Student: The target is an Ig-like C2-type domain of human leukocyte immunoglobulin-like receptor subfamily B member 1: LVVTGAYIKPTLSAQPSPVVNSGGNVILQCDSQVAFDGFSLCKEGEDEHPQCLNSQPHARGSSRAIFSVGPVSPSRRWWYRCYAYDSNSPYEWSLPSDLLELLVLG

The starting design is a 69-residue minibinder: MSDRRRLRPRAAVFRRRLGPDRWVGQVRLYAGDRLVEADDDEVEAASLIELLRRAEAVADELAERWARR

Predicted starting complex, target first:
């Protein structure tokens, strides 16, 4: 596992690939090297308030959250970042992951 | 103390919404559980996205400051 930058932040990835057929679904995986017990996946776009989904709370030490997104279409933007947070202090959040863009074929 | 040199810090933002178009947050760095750097002033922005982007810039500055120690 390669960690870039001067501080730890979550990594967001698409499984199996960020390239997705129109009408398909994809799994987005948010990983943190630092244990948090909550994760949020936020879809970005032209809206100033990102639309977010929260993971279910996990036992202490959870380092990963899985989100299913779709069905996707080529007429929309599918831009995501994820965050980790402490469920006992929901105003404390990690900095965002790098932006993940899904590329929709079709 | 030297044992913690190998830990890369994590950055967190403590964010609050003060109004429809007003977000504030303090950026902090931790080595393990220990607070090692914090922004003396809060960042402020009209939207969450802008707040988080400003927080990223502050975290970069804090991380550089900590790395120089």

How does it sit on the target?

Tutor: It has no reliable predicted placement. All the complexes here are models, so the binding outcomes drawn from them are predictions, not measurements. Each mutant is compared with the parent sequence, meaning the best design up to that point.

Student: What does A55→Q do in the binder's helix?

Tutor: Predicted binding is weaker, so A55 stays. Neither version docks convincingly, which leaves no contacts to explain the difference.

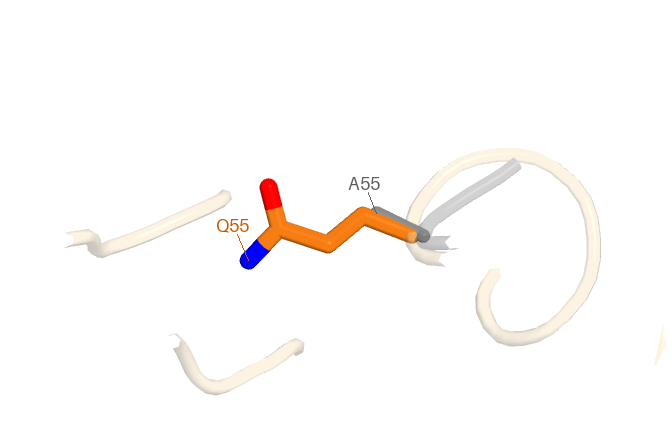
A55→Q, with the old binder overlaid on the new pose, the old side chain gray and the new orange; target residues, blue in close-ups, are too distant to appear. Dashes in these pictures mark polar contacts in a single prediction; the text follows the consensus of the predictions, so the two can differ.

Student: What about W23→D in the second strand, with S47→H in a loop?

Tutor: The pair weakens predicted binding and is dropped. The binder still lacks a dependable placement, and the two effects cannot be separated.

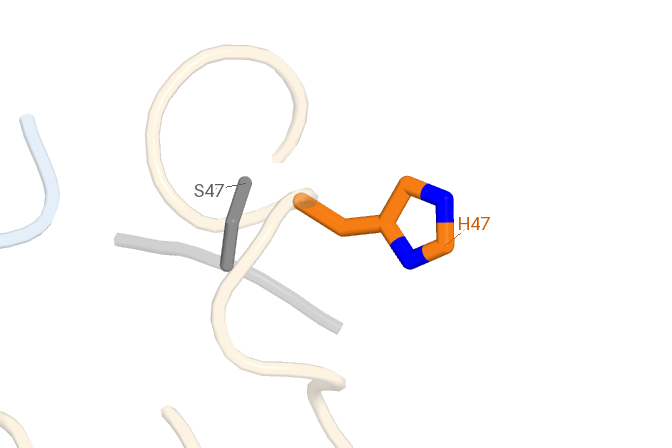
S47→H, with the old binder overlaid on the new pose and no target residue close enough to draw.

Student: And D60→E in the helix?

Tutor: Predicted binding is stronger, and this becomes the parent sequence. The binder now has a credible pose, with E60 just brushing target Y7. Glutamate keeps the charge, reaches farther and generally suits helices better than aspartate. That may help, since so faint a contact explains little.

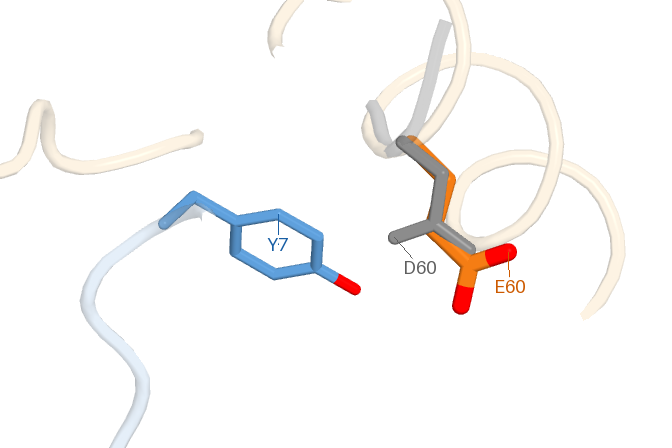
D60→E beside target Y7.

Student: What happens with W66→Y, near the end of that helix?

Tutor: Predicted binding is probably weaker, so W66 remains. Neither ring keeps contact with the target. Elsewhere, binder F14 loses its packing against target Y91, while binder D3 and R8 meet target L1 and T4, respectively. Any effect seems indirect.

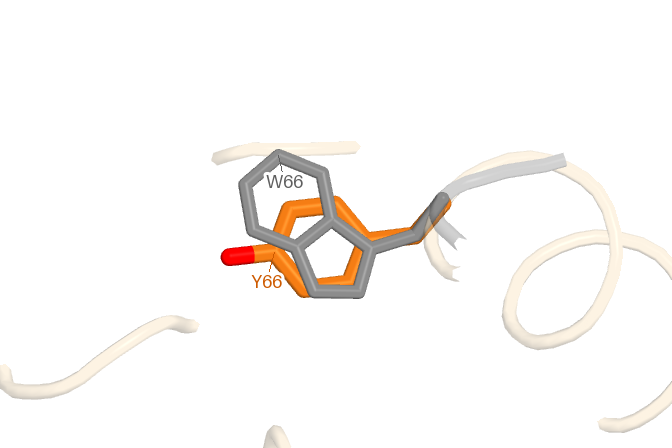
W66→Y, with no target residue close enough to draw.

Student: How about R15→A in the first strand, with L48→E in the helix?

Tutor: This mutant has far weaker predicted binding and is discarded. In the parent sequence, R15 hydrogen-bonds to the backbone of target P90 and Y91 and rests against Y91 and W93. Binder L48 also lies against W93. The mutant has no reliable pose. Putting a charge against that aromatic ring could be costly, but the pair alone cannot assign blame.

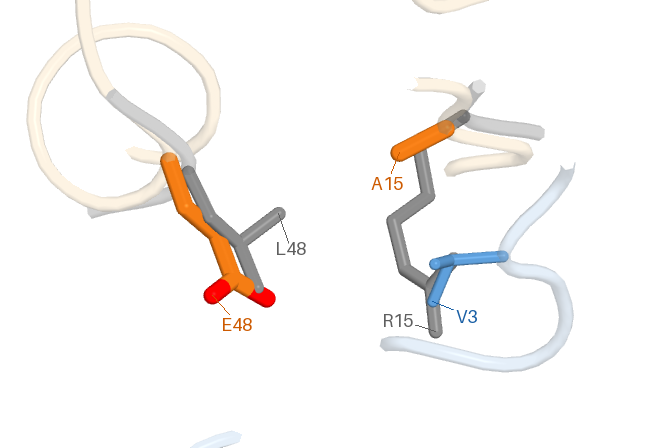
R15→A and L48→E, with the old binder overlaid on the new pose and target V3 drawn.

Student: And A12→L with R28→V, in the first and second strands?

Tutor: Predicted binding is much weaker, and neither is kept. Binder A12 grazes target W93 and S94, while binder R28 forms a salt bridge with target E92. After the mutations, placement becomes uncertain. Leucine may crowd the interface, and valine cannot pair with a negative charge; either could matter.

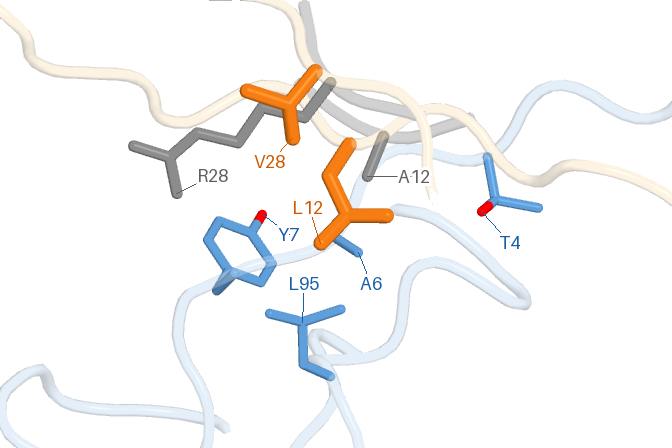
A12→L and R28→V, with the old binder overlaid on the new pose and target T4, A6, Y7 and L95 drawn.

Student: What do V13→Y and Y30→E do in those same strands?

Tutor: They make predicted binding far weaker, so the parent sequence stands. Binder V13 makes a backbone hydrogen bond with target W93 and nestles against L95. Binder Y30 both touches and hydrogen-bonds to target E92. The mutant no longer docks convincingly. Tyrosine may be too bulky at position 13, and glutamate at 30 may repel E92.

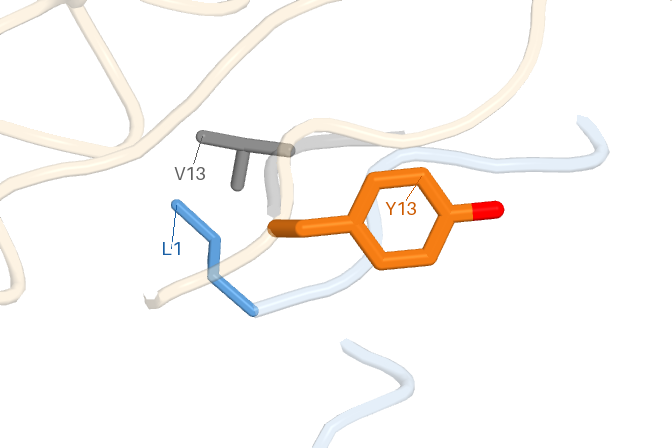
V13→Y, with the old binder overlaid on the new pose and target L1 drawn.

Student: What about F14→V in the first strand, with I49→L in the helix?

Tutor: Predicted binding is far stronger, and both enter the parent sequence. Binder F14 lies against target Y91 and E92, whereas V14 keeps only E92. At binder position 49, isoleucine meets target C42 and P50, and leucine meets E44 and P50. Valine generally favors strands and leucine helices, so each may steady its own segment. The contacts alone do not account for so large a gain.

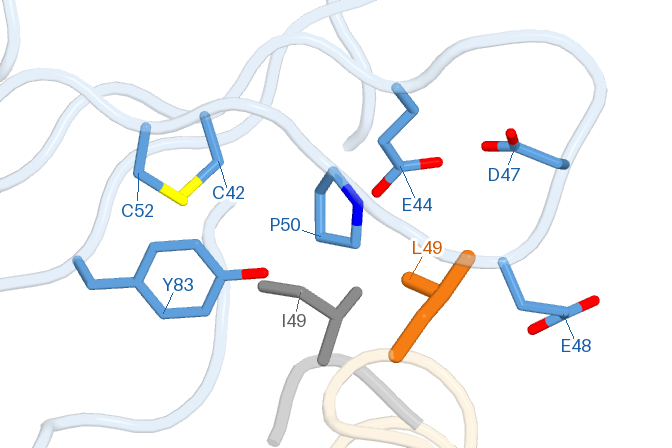
I49→L among target residues including C42, E44, P50 and Y83.

Student: And S47→N, in the loop before the helix?

Tutor: It gives weaker predicted binding, so serine stays. Both side chains only skim target E48. Binder A11 gains a backbone hydrogen bond with target I8, and binder R10 loses contact with target V34, but no clear cause emerges.

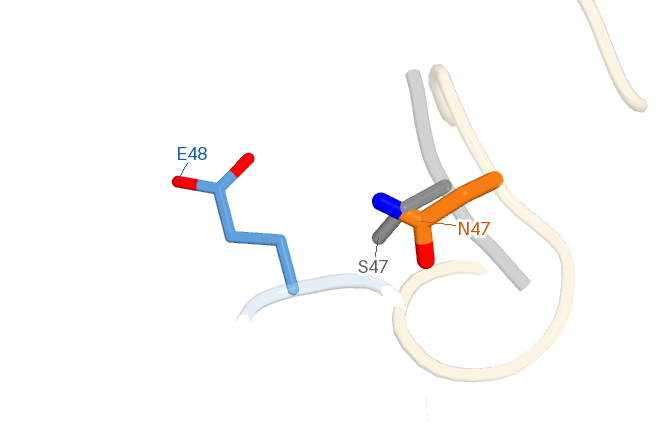
S47→N beside target E48.

Student: What does R15→A do by itself?

Tutor: It strengthens predicted binding and is carried forward. Alanine gives up arginine's packing against target Y91 and W93 but keeps the backbone hydrogen bond with Y91, which needs no long side chain. Binder R10 gains a salt bridge with target E92, binder A11 switches its backbone partner from target L95 to I8, and binder L49 reaches target C42. Binder V14 and Y30 stop packing against E92.

The smaller residue may let the strand settle differently. This also casts suspicion on L48→E in the earlier pair, although the parent sequence has since changed.

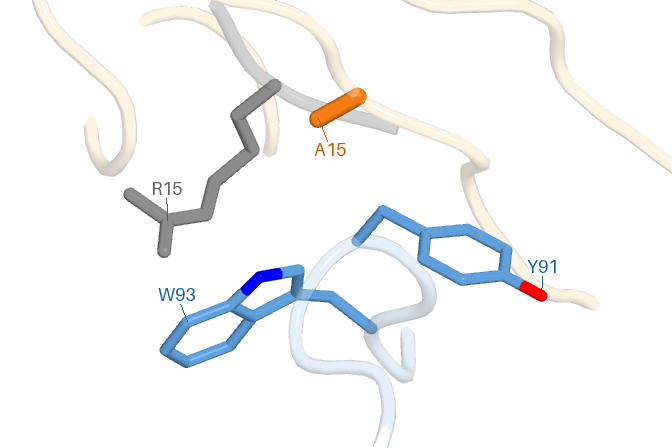
R15→A beside target Y91 and W93.

Student: What if A15→R is combined with L49→I?

Tutor: Predicted binding becomes much weaker, so A15 and L49 stay. R15 keeps the backbone bond with target Y91 and leans on W93, while binder L48 loses its contact with that ring. Binder L49 touches target C42, P50 and Y83, but I49 meets E44 and P50. The binder's R10 salt bridge also disappears, and its A11 returns to pairing with target L95, suggesting that the strand's rearrangement is undone.

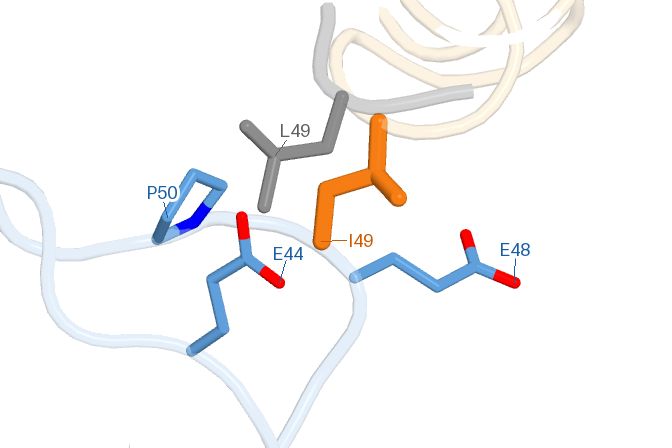
L49→I, with the old binder overlaid on the new pose and target E44, E48 and P50 drawn.

Student: How do R10→N in the first strand and A63→L in the helix fare?

Tutor: Predicted binding is far weaker, and both are dropped. Binder R10 lies along target I8 and V34 and pairs its charge with E92. The shorter, neutral asparagine only grazes target V3, T4, G5, Y7 and I8. Binder A63 touches target A6, whereas L63 meets I8, and binder P9 loses its backbone bond with I8. Lost charge pairing, added bulk or both could be responsible.

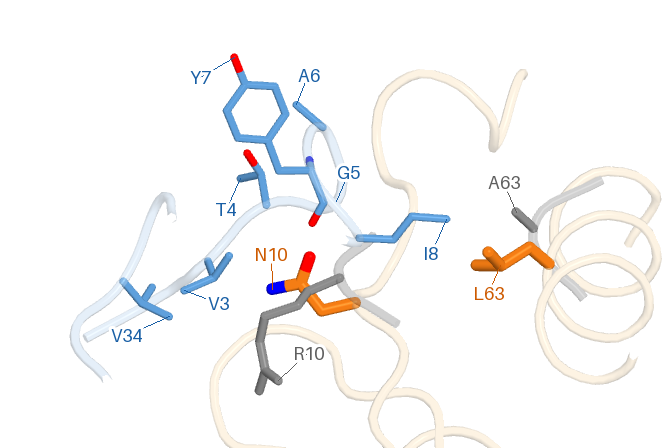
R10→N and A63→L with target residues including A6, Y7, I8 and V34.

Student: And L49→I alone?

Tutor: Predicted binding is essentially unchanged, and the parent sequence keeps leucine. Isoleucine holds on to target P50 and Y83 but loses C42. Binder R10 loses its salt bridge and A11 its bond with target I8, perhaps offset by new hydrogen bonds from binder R8 to the backbone of target V2 and Y7.

Since either side chain serves here, the large loss with A15→R and L49→I probably reflects the arginine or the combination. Likewise, I49→L alone may not explain the gain it shares with F14→V.

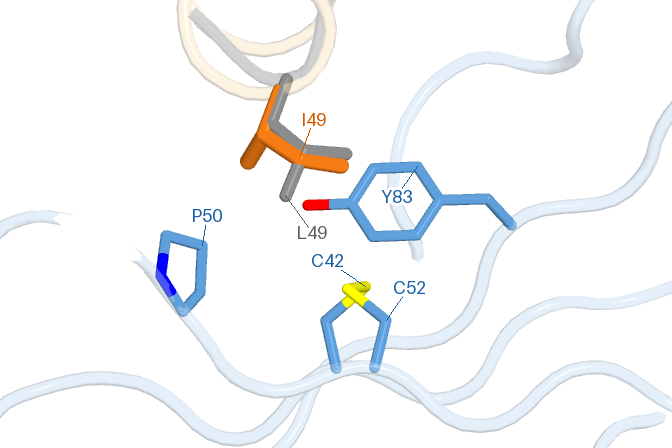
L49→I beside target C42, P50, C52 and Y83.

Student: What about L35→I in the third strand, with L52→E in the helix?

Tutor: The result is far weaker predicted binding, and neither is retained. Binder L35 has no lasting target contact, but L52 sits against target Y83, W93 and P96. The mutant has no trustworthy placement. Burying a charge in that hydrophobic patch is the likelier cause, though it is not tested separately.

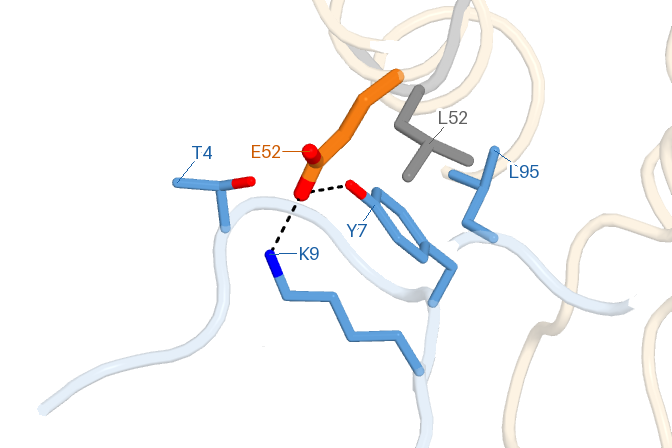
L52→E, with the old binder overlaid on the new pose and target T4, Y7, K9 and L95 drawn.

Student: And A11→M in the first strand?

Tutor: Predicted binding is much weaker, so alanine stays. Binder A11 tucks against target Y7 and L95 while its backbone bonds with I8. With methionine, the pose becomes unreliable. The longer side chain probably cannot fit where the backbones approach so closely.

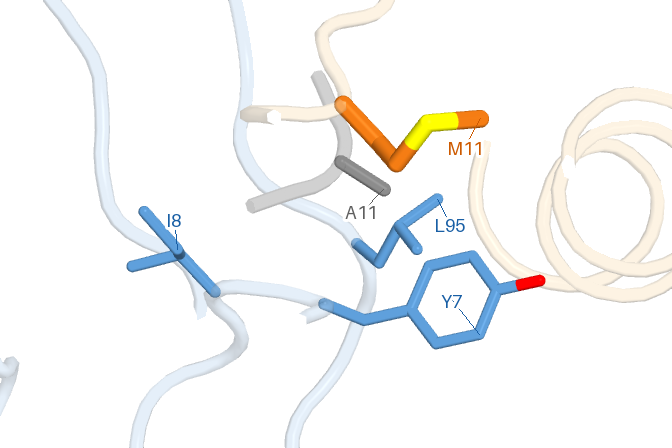
A11→M beside target Y7, I8 and L95.

Student: Which design is best overall?

Tutor: The one carrying F14→V, R15→A, I49→L and D60→E: MSDRRRLRPRAAVVARRLGPDRWVGQVRLYAGDRLVEADDDEVEAASLLELLRRAEAVAEELAERWARR

Its predicted binding is far stronger than the starting design's, and its interface is modeled with confidence.

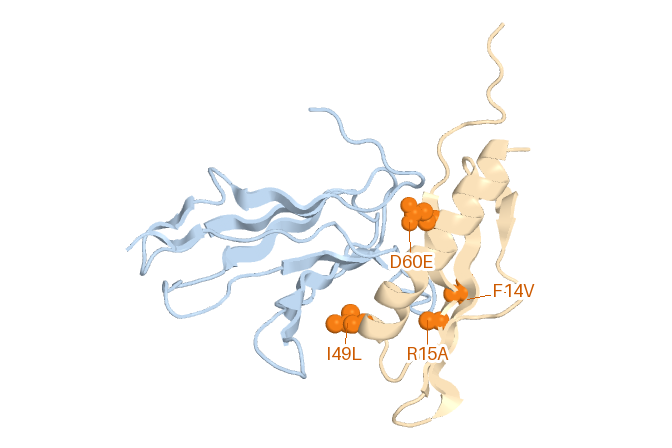
The whole final complex, with the target pale blue, the binder pale orange and the side chains changed by F14→V, R15→A, I49→L and D60→E as orange spheres.

Student: So what does this target want from a binder?

Tutor: The predictions favor a strand and adjoining loop that hydrogen-bond to the target's backbone: binder P9 and A11 with target I8, V13 with target W93, and A15 with target Y91. Small side chains suit binder positions 11 and 15. Paired mutations more tentatively support alanine at 12, valine at 13 and 14, and arginine at 10 to reach target E92.

They also favor a hydrophobic helix face. Binder L48, L52 and either leucine or isoleucine at 49 cover the patch around target P50, Y83, W93 and P96, while binder A59 and A63 fit near target Y7 and A6. Glutamate is preferred to aspartate at binder position 60, and serine to asparagine at 47.

In the binder, the predictions argue against bulk at 11 and arginine at 15 and, less certainly, against bulk at 12, 13 or 63, losing arginine at 10 or 28, and negative charge at 30, 48 or 52.